# Reading a nanobody interface on a bacterial TGS domain-containing protein

The target, a bacterial TGS domain-containing protein or one domain of it: MKDLGMEDSGLNKLIVAGYKLLNLVTYFTSGLQETRAWTVTKGTKGPDAAGVIHTDFVKGYIKADVVNWKDFVENGGWNGIKGTGKMRLEGKEYIVEDGDVVYFHVAT

The starting nanobody: DVQLQESGGGLVQAGGSLRLSCAASGSISNLFAIGWWRQAPGKEREFVARIFSIGFIDLADSVKGRFTISIDSAENTLALQMNRLKPEDTAVYYCFALVGDSYWGQGTQVTVSS

A model of the two together, with the target as the first chain:
């Protein structure tokens, strides 16, 4: 693990480089149990992105809370982001973007 | 909830070294980020170092070249190796984790004497 050459956001640089090569984007889920990184193709919509976690989530998709990872980190997570205006609510036409931290609301 | 417990603080002469450890109750690989902040008397808590779950490291400018942050996966601990310590490094050092929300340890005192 290198510590001295990464004073800027190394996560952002790696996301950009990897996505260009593979036409992929990465989003995160971060809840009480764990944080996971999930990979989908560029252009994937919210329901299909939720389906990567569990196939039942495609049909059950209602909406998603979405925030950029930088804002998520800077504001200390979901409770800290409340009221900042940086979290957005996304319906079924949401297109996943690199570095999104997402909480899916699904009916199951 | 993630529980964090720091250890390794103490008194050291300027130019010396200390190694702090932080034990986490859940697997460190499940966290968004884990790291260290510090607070000197009369000052605001300030960022020191952190590791993101995907392996990137972020260090405050004031500690670059002197401090190294690492994870011991087998022991499920975060470490901060502090070298060439200065009196201005004197502070309570807090372990910090982000997973959904933020979690803090109780802190460990580091005192650097001239």

The site on the target combines strand residues (F28, S30, G31, E34, T35, R36, V101), helical residues (W69, F72, V73, W78, N79) and loop residues (L32, Q33, G76, G77). The nanobody meets it with all three of its binding loops, CDR1, CDR2 and CDR3. Numbering runs sequentially along each chain rather than following an antibody scheme.

Nothing here is measured: the structures are predicted, and each outcome comes from comparing how a model rates the interfaces. Every step alters the best design so far, called the incumbent, and is judged against it.

## 1. S53->I

The binder's S53, in CDR2, has no lasting contact with the target. What does the replacement S53->I do?

It is predicted to improve binding, and the variant becomes the incumbent. The nanobody repositions, and I53 rests against target F28 and T35. A branched hydrocarbon side chain probably covers nonpolar surface that the small, polar serine leaves unused.

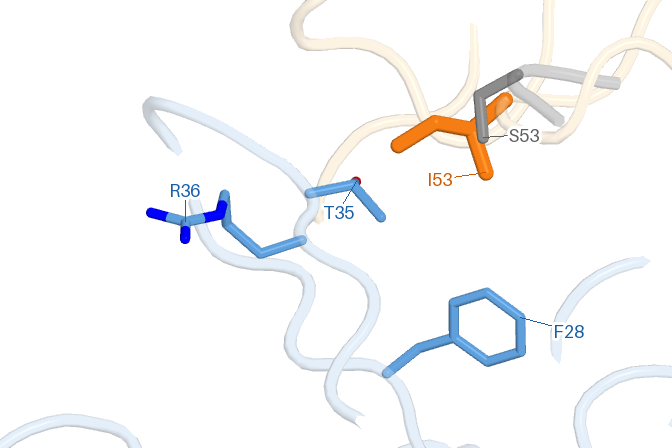
S53->I beside target F28, T35 and R36, with the old side chain gray, the new one orange and the target's residues blue. Only one of the repeated predictions is pictured each time, with dashes for its possible hydrogen bonds; some don't hold up in repeat predictions, and the text doesn't count them.

## 2. D101->S

In CDR3, the binder's D101 lies against target N79 and hydrogen-bonds to it and to the backbone of W78 and N79. How does D101->S compare?

Computed binding goes down sharply. S101 only grazes target G76 and N79, and a new contact between binder V99 and target L32 does not compensate. Serine is probably too short, and lacks the charge, to reproduce the carboxylate's hydrogen bonds.

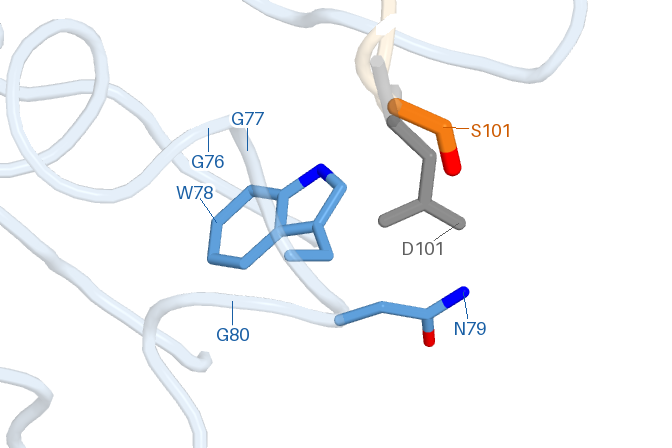
D101->S beside target G76, W78 and N79.

## 3. S102->F

The binder's neighboring S102 sits against target G76, hydrogen-bonding to its backbone through both main chain and side chain. What follows from S102->F?

The variant is expected to be a much weaker binder, and the model cannot place it reliably. There are no new contacts to interpret, but losing the hydroxyl and adding a ring so near the target's backbone could both contribute.

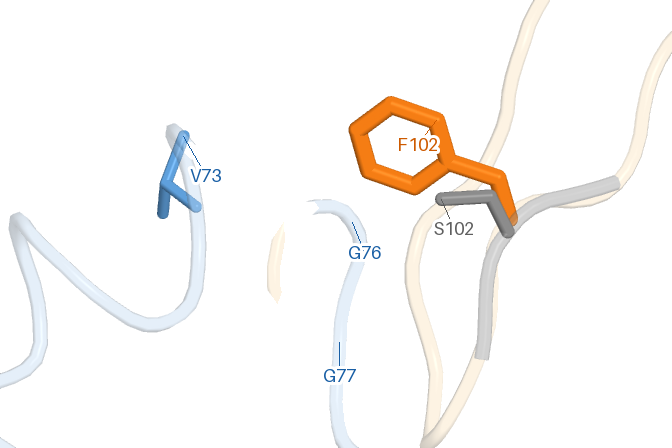
S102->F beside target V73, G76 and G77.

## 4. F56->H

In the incumbent, the CDR2 residue F56 touches target N12, outside the main site. What happens with F56->H?

Predicted binding is about the same, so the incumbent stays. The binder settles differently, with H56 just brushing target G10. The phenylalanine's contact with N12 seems to contribute little.

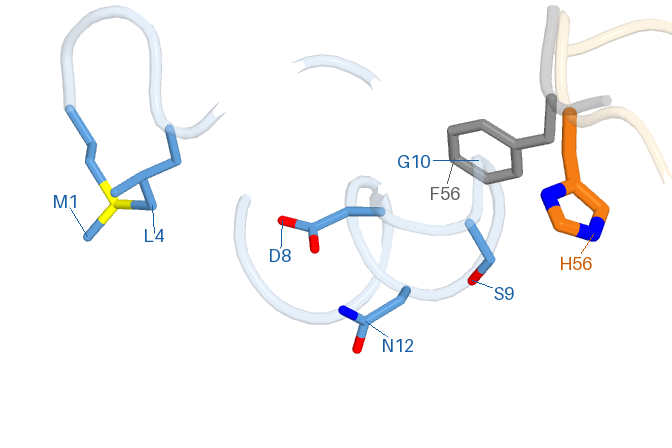
F56->H beside target residues including G10 and N12.

## 5. F32->Y and L98->M

The binder's F32, in CDR1, nestles among target F28, T35, W69, F72, V73 and V101, and hydrogen-bonds to T35 through its backbone. Binder L98, in CDR3, touches target F72, V73 and G76. How do F32->Y and L98->M fare together?

The pair is predicted to impair binding severely, and no dependable arrangement of the complex emerges. Tyrosine may push a hydroxyl into nonpolar surroundings, or flexible methionine may fit less well than leucine. This step cannot separate the possibilities.

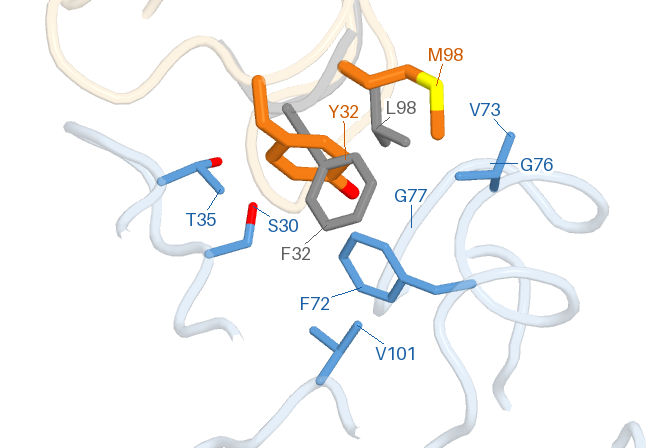
F32->Y and L98->M, with the variant laid onto the earlier design's pose, beside target T35, F72, V73, G76 and V101.

## 6. G100->A

The backbone of the binder's G100, in CDR3, hydrogen-bonds to target S30, G31 and W78. What is the effect of adding a methyl group with G100->A?

Predicted binding is weaker. A100 keeps the bonds to G31 and W78 and presses against G31. The bond to target S30 passes to binder V99, which also touches target L32. Where backbones approach this closely, even a methyl may force a less favorable loop shape.

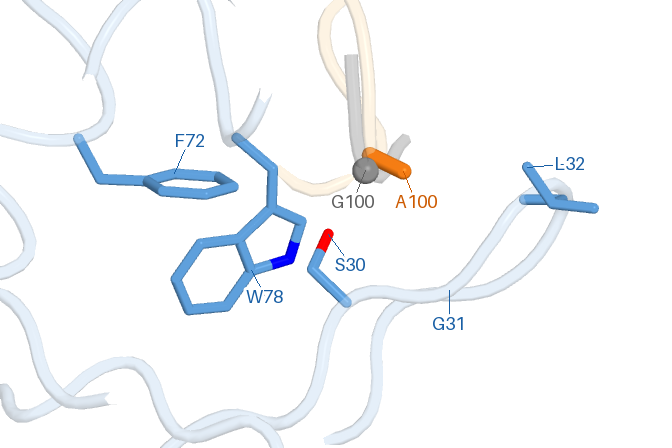
G100->A beside target S30, G31 and W78.

## 7. S102->Y

The incumbent still has S102, resting on target G76 and bonded to its backbone. How does S102->Y turn out?

This replacement is expected to hurt. In a shifted complex, Y102 touches target V73 and G76 and hydrogen-bonds to the backbone of V73. The bonds to G76 vanish, as does binder L98's contact with it. Together with step 3, this suggests that a small polar residue suits the position better than an aromatic ring.

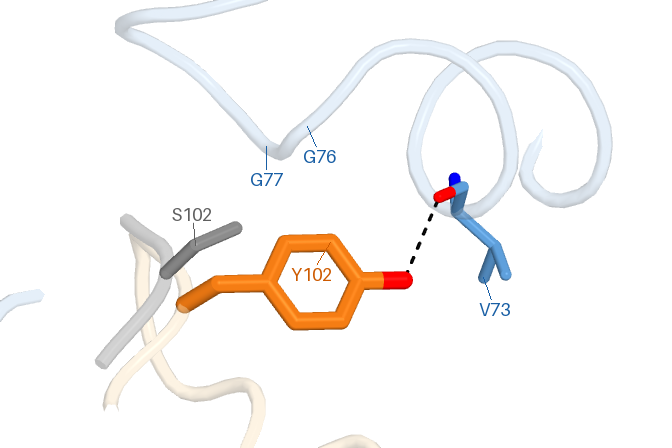
S102->Y beside target V73, G76 and G77.

## 8. Y103->M

The binder's Y103, in CDR3, makes only glancing contact with target L32. What does Y103->M bring?

Computed binding goes down steeply. M103 finds no persistent partner, and the nanobody moves on the target. Losing so faint a contact does not explain so large an effect.

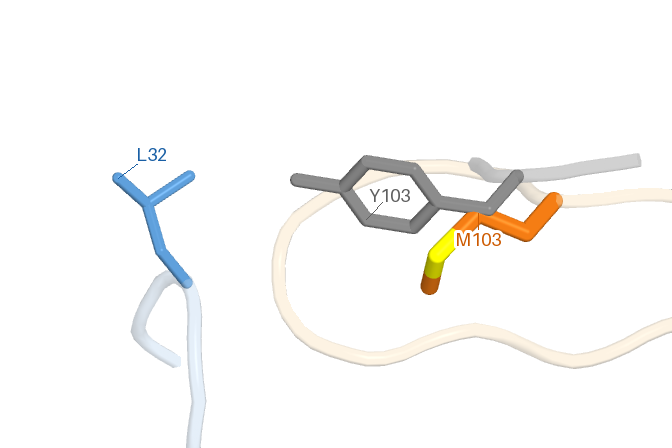
Y103->M beside target L32.

## 9. D58->Y

The CDR2 residue D58 forms no regular contact with the target. What comes of D58->Y?

Predicted binding is far weaker, and the binder's placement becomes uncertain. The contacts offer no explanation. Set beside step 1, this shows that a residue without a partner is not necessarily free to change.

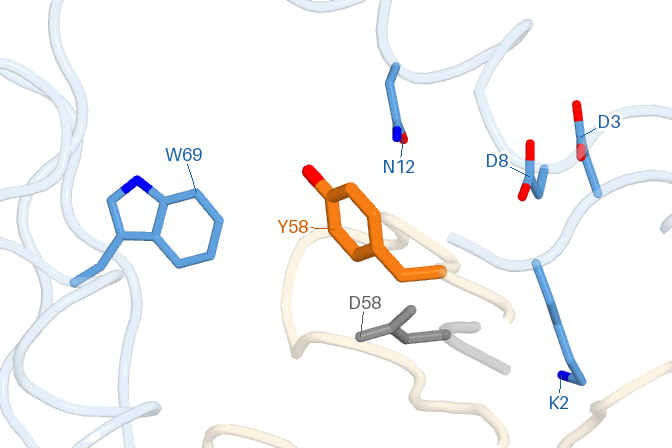
D58->Y beside target D8, N12 and W69.

## 10. F56->P

Binder F56 still leans on target N12. How does the design respond to F56->P, which removes the aromatic ring and constrains the backbone?

Computed binding hardly moves, and F56 is retained. P56 has no consistent contact with the target. As with histidine, the inference is that the interface depends little on this phenylalanine.

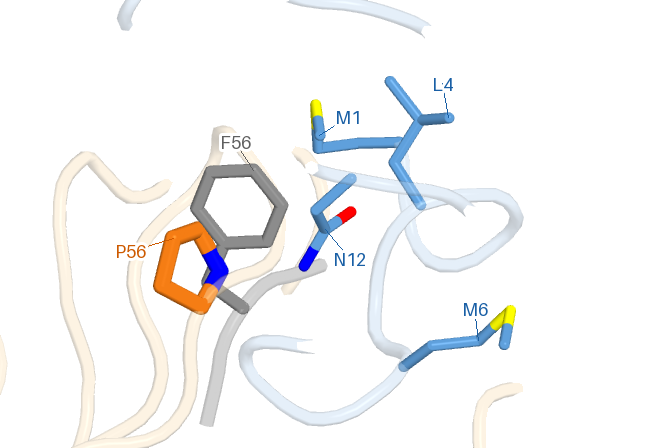
F56->P beside target M6 and N12.

## 11. N30->S

In CDR1, the binder's N30 lies against target E34 and forms a main-chain hydrogen bond with the backbone of T35. What does N30->S change?

The variant is expected to bind about as well, and the incumbent stands. The new serine preserves these interactions, while binder F56 picks up a contact with target M6. A bond between backbones needs no particular side chain, which probably explains the tolerance.

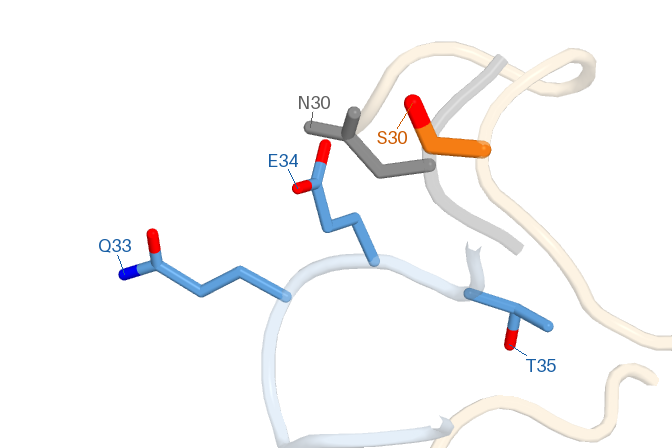
N30->S beside target Q33, E34 and T35.

## 12. F32->M and V99->N

Binder F32 occupies the largely nonpolar patch from step 5, and binder V99, in CDR3, touches target E34. What results from combining F32->M with V99->N?

The combination is predicted to impair binding. The binder shifts, and M32 keeps most of the ring's contacts but loses target V101 and the backbone bond to T35. N99 still touches E34 and adds hydrogen bonds to T35 and the backbone of Q33. Elsewhere, binder Y103 bonds to the backbone of target L32, while binder D101 no longer lies snugly against N79.

Poorer filling of the patch may outweigh the new bonds, but neither replacement is tested alone.

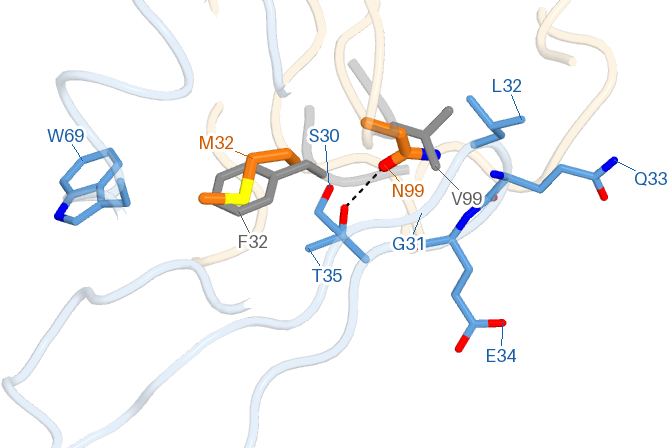
F32->M and V99->N beside target Q33, E34, T35 and W69.

## 13. G100->I

Binder G100 continues to make its backbone bonds to target S30, G31 and W78. What is the outcome of G100->I?

It is expected to hurt badly, leaving the model without a trustworthy complex. Alanine costs something here and the larger isoleucine costs more, consistent with there being little room for any side chain.

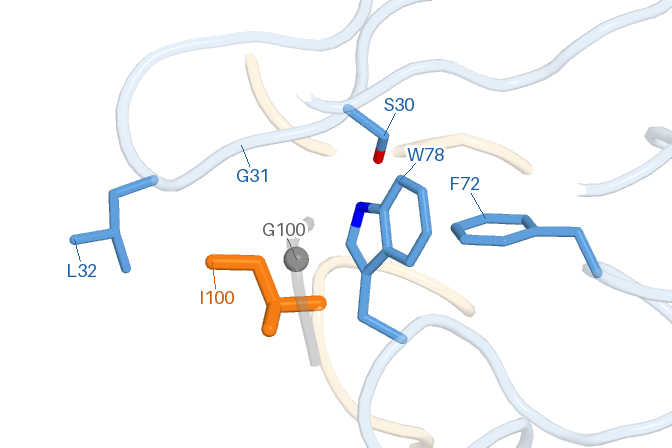
G100->I beside target S30, G31 and W78.

## 14. N30->K and F56->L

Binder N30 touches target E34 and bonds to the backbone of T35, while binder F56 touches target N12. How do N30->K and F56->L perform as a pair?

The variant is expected to be a stronger binder and becomes the incumbent, carrying both replacements forward alongside I53. The complex adjusts, with K30 keeping the asparagine's interactions and L56 resting on target G10.

Lysine's positive charge could suit the acidic E34, although no salt bridge appears. Leucine might instead allow better seating. Neither can be credited separately.

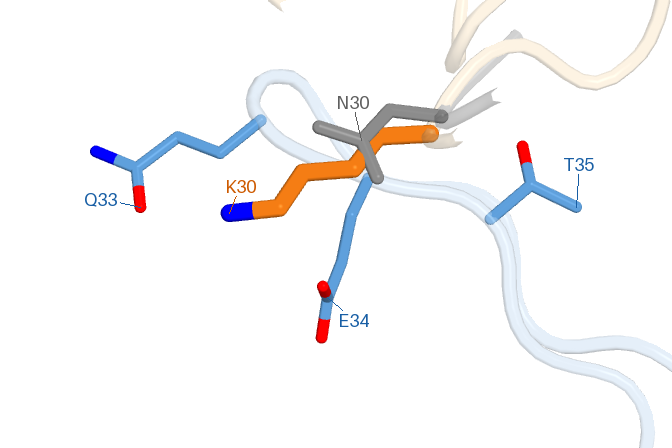
N30->K beside target Q33, E34 and T35.

## 15. V99->T

The binder's V99 touches target E34. What happens when V99->T exchanges one of its methyl groups for a hydroxyl?

Computed binding goes up, and this variant takes over as the incumbent. T99 lies against target Q33 and hydrogen-bonds to T35 and to the backbone of G31, E34 and T35. Binder Y103 gains a bond to the backbone of target L32, while binder F32 loses its backbone bond to T35.

Threonine probably keeps valine's compact shape while satisfying polar groups along the target's turn. Asparagine also forms bonds here in step 12, but its accompanying replacement prevents a direct comparison.

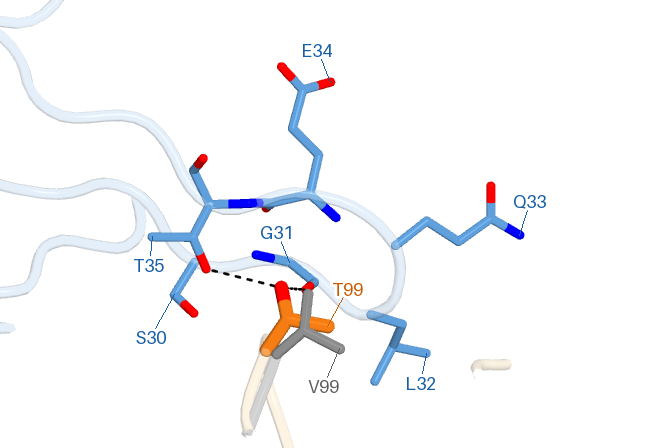
V99->T beside target G31, Q33, E34 and T35.

## 16. I57->Y and Y103->R

Binder I57, in CDR2, has no sustained target contact, and binder Y103 now hydrogen-bonds to the backbone of target L32. What do I57->Y and Y103->R do together?

Predicted binding is essentially unchanged, so neither is kept. R103 preserves the bond to L32, Y57 touches target M6, and binder L56 reaches target L4 and M6. Extra contact near the target's N-terminus may be worth little, though opposing effects could also cancel. Arginine, like tyrosine and unlike methionine, has a good hydrogen-bond donor in its side chain, which may help it fit position 103.

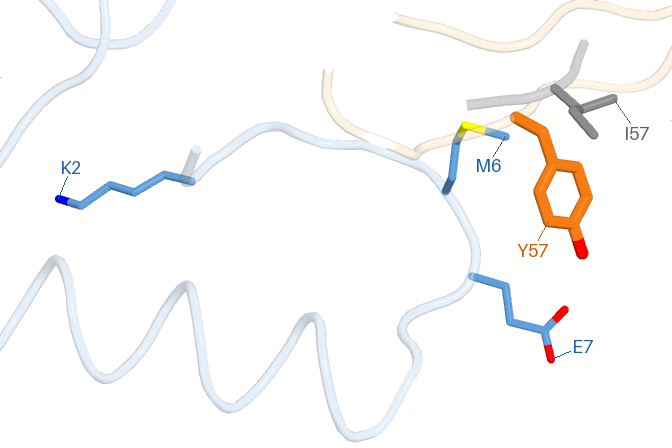
I57->Y beside target K2, M6 and E7.

## What the target wants from a binder

The best design overall comes from step 15 and carries S53->I, N30->K, F56->L and V99->T. Its interface is modelled with confidence, and its predicted binding is much stronger than that of the starting nanobody.

Its sequence: DVQLQESGGGLVQAGGSLRLSCAASGSISKLFAIGWWRQAPGKEREFVARIFIIGLIDLADSVKGRFTISIDSAENTLALQMNRLKPEDTAVYYCFALTGDSYWGQGTQVTVSS

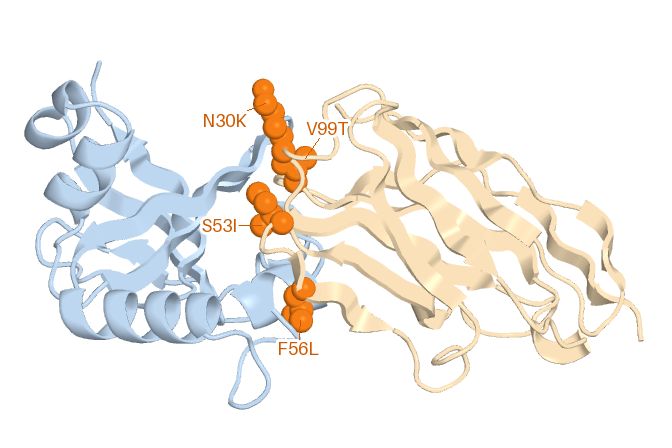
The whole final complex, with the target pale blue, the binder pale orange and the side chains that differ from the start as orange spheres.

The predictions favor hydrophobic side chains over the patch formed by target F28, T35, W69, F72, V73 and V101. Binder F32 spans it, F52 covers W69 and V73, L98 covers F72 and V73, and I53 and I54 meet F28. Of these, only I53 has its contribution isolated by a single replacement.

In CDR3, they favor compact residues that hydrogen-bond to the target's backbone: threonine at 99 for the turn from G31 to T35, glycine at 100 between G31 and W78, and serine at 102 for G76. Aspartate is preferred at 101, facing target N79. Position 103 bonds to the backbone of target L32 with tyrosine or, in one paired variant, arginine. Binder positions 30 and 56 are more permissive, with lysine and leucine favored as a pair.

The predictions argue against adding a side chain at binder position 100, serine at 101, aromatic rings at 102, methionine at 103 and tyrosine at 58. Both paired changes that remove F32 also lower computed binding, so keeping that ring is the cautious choice.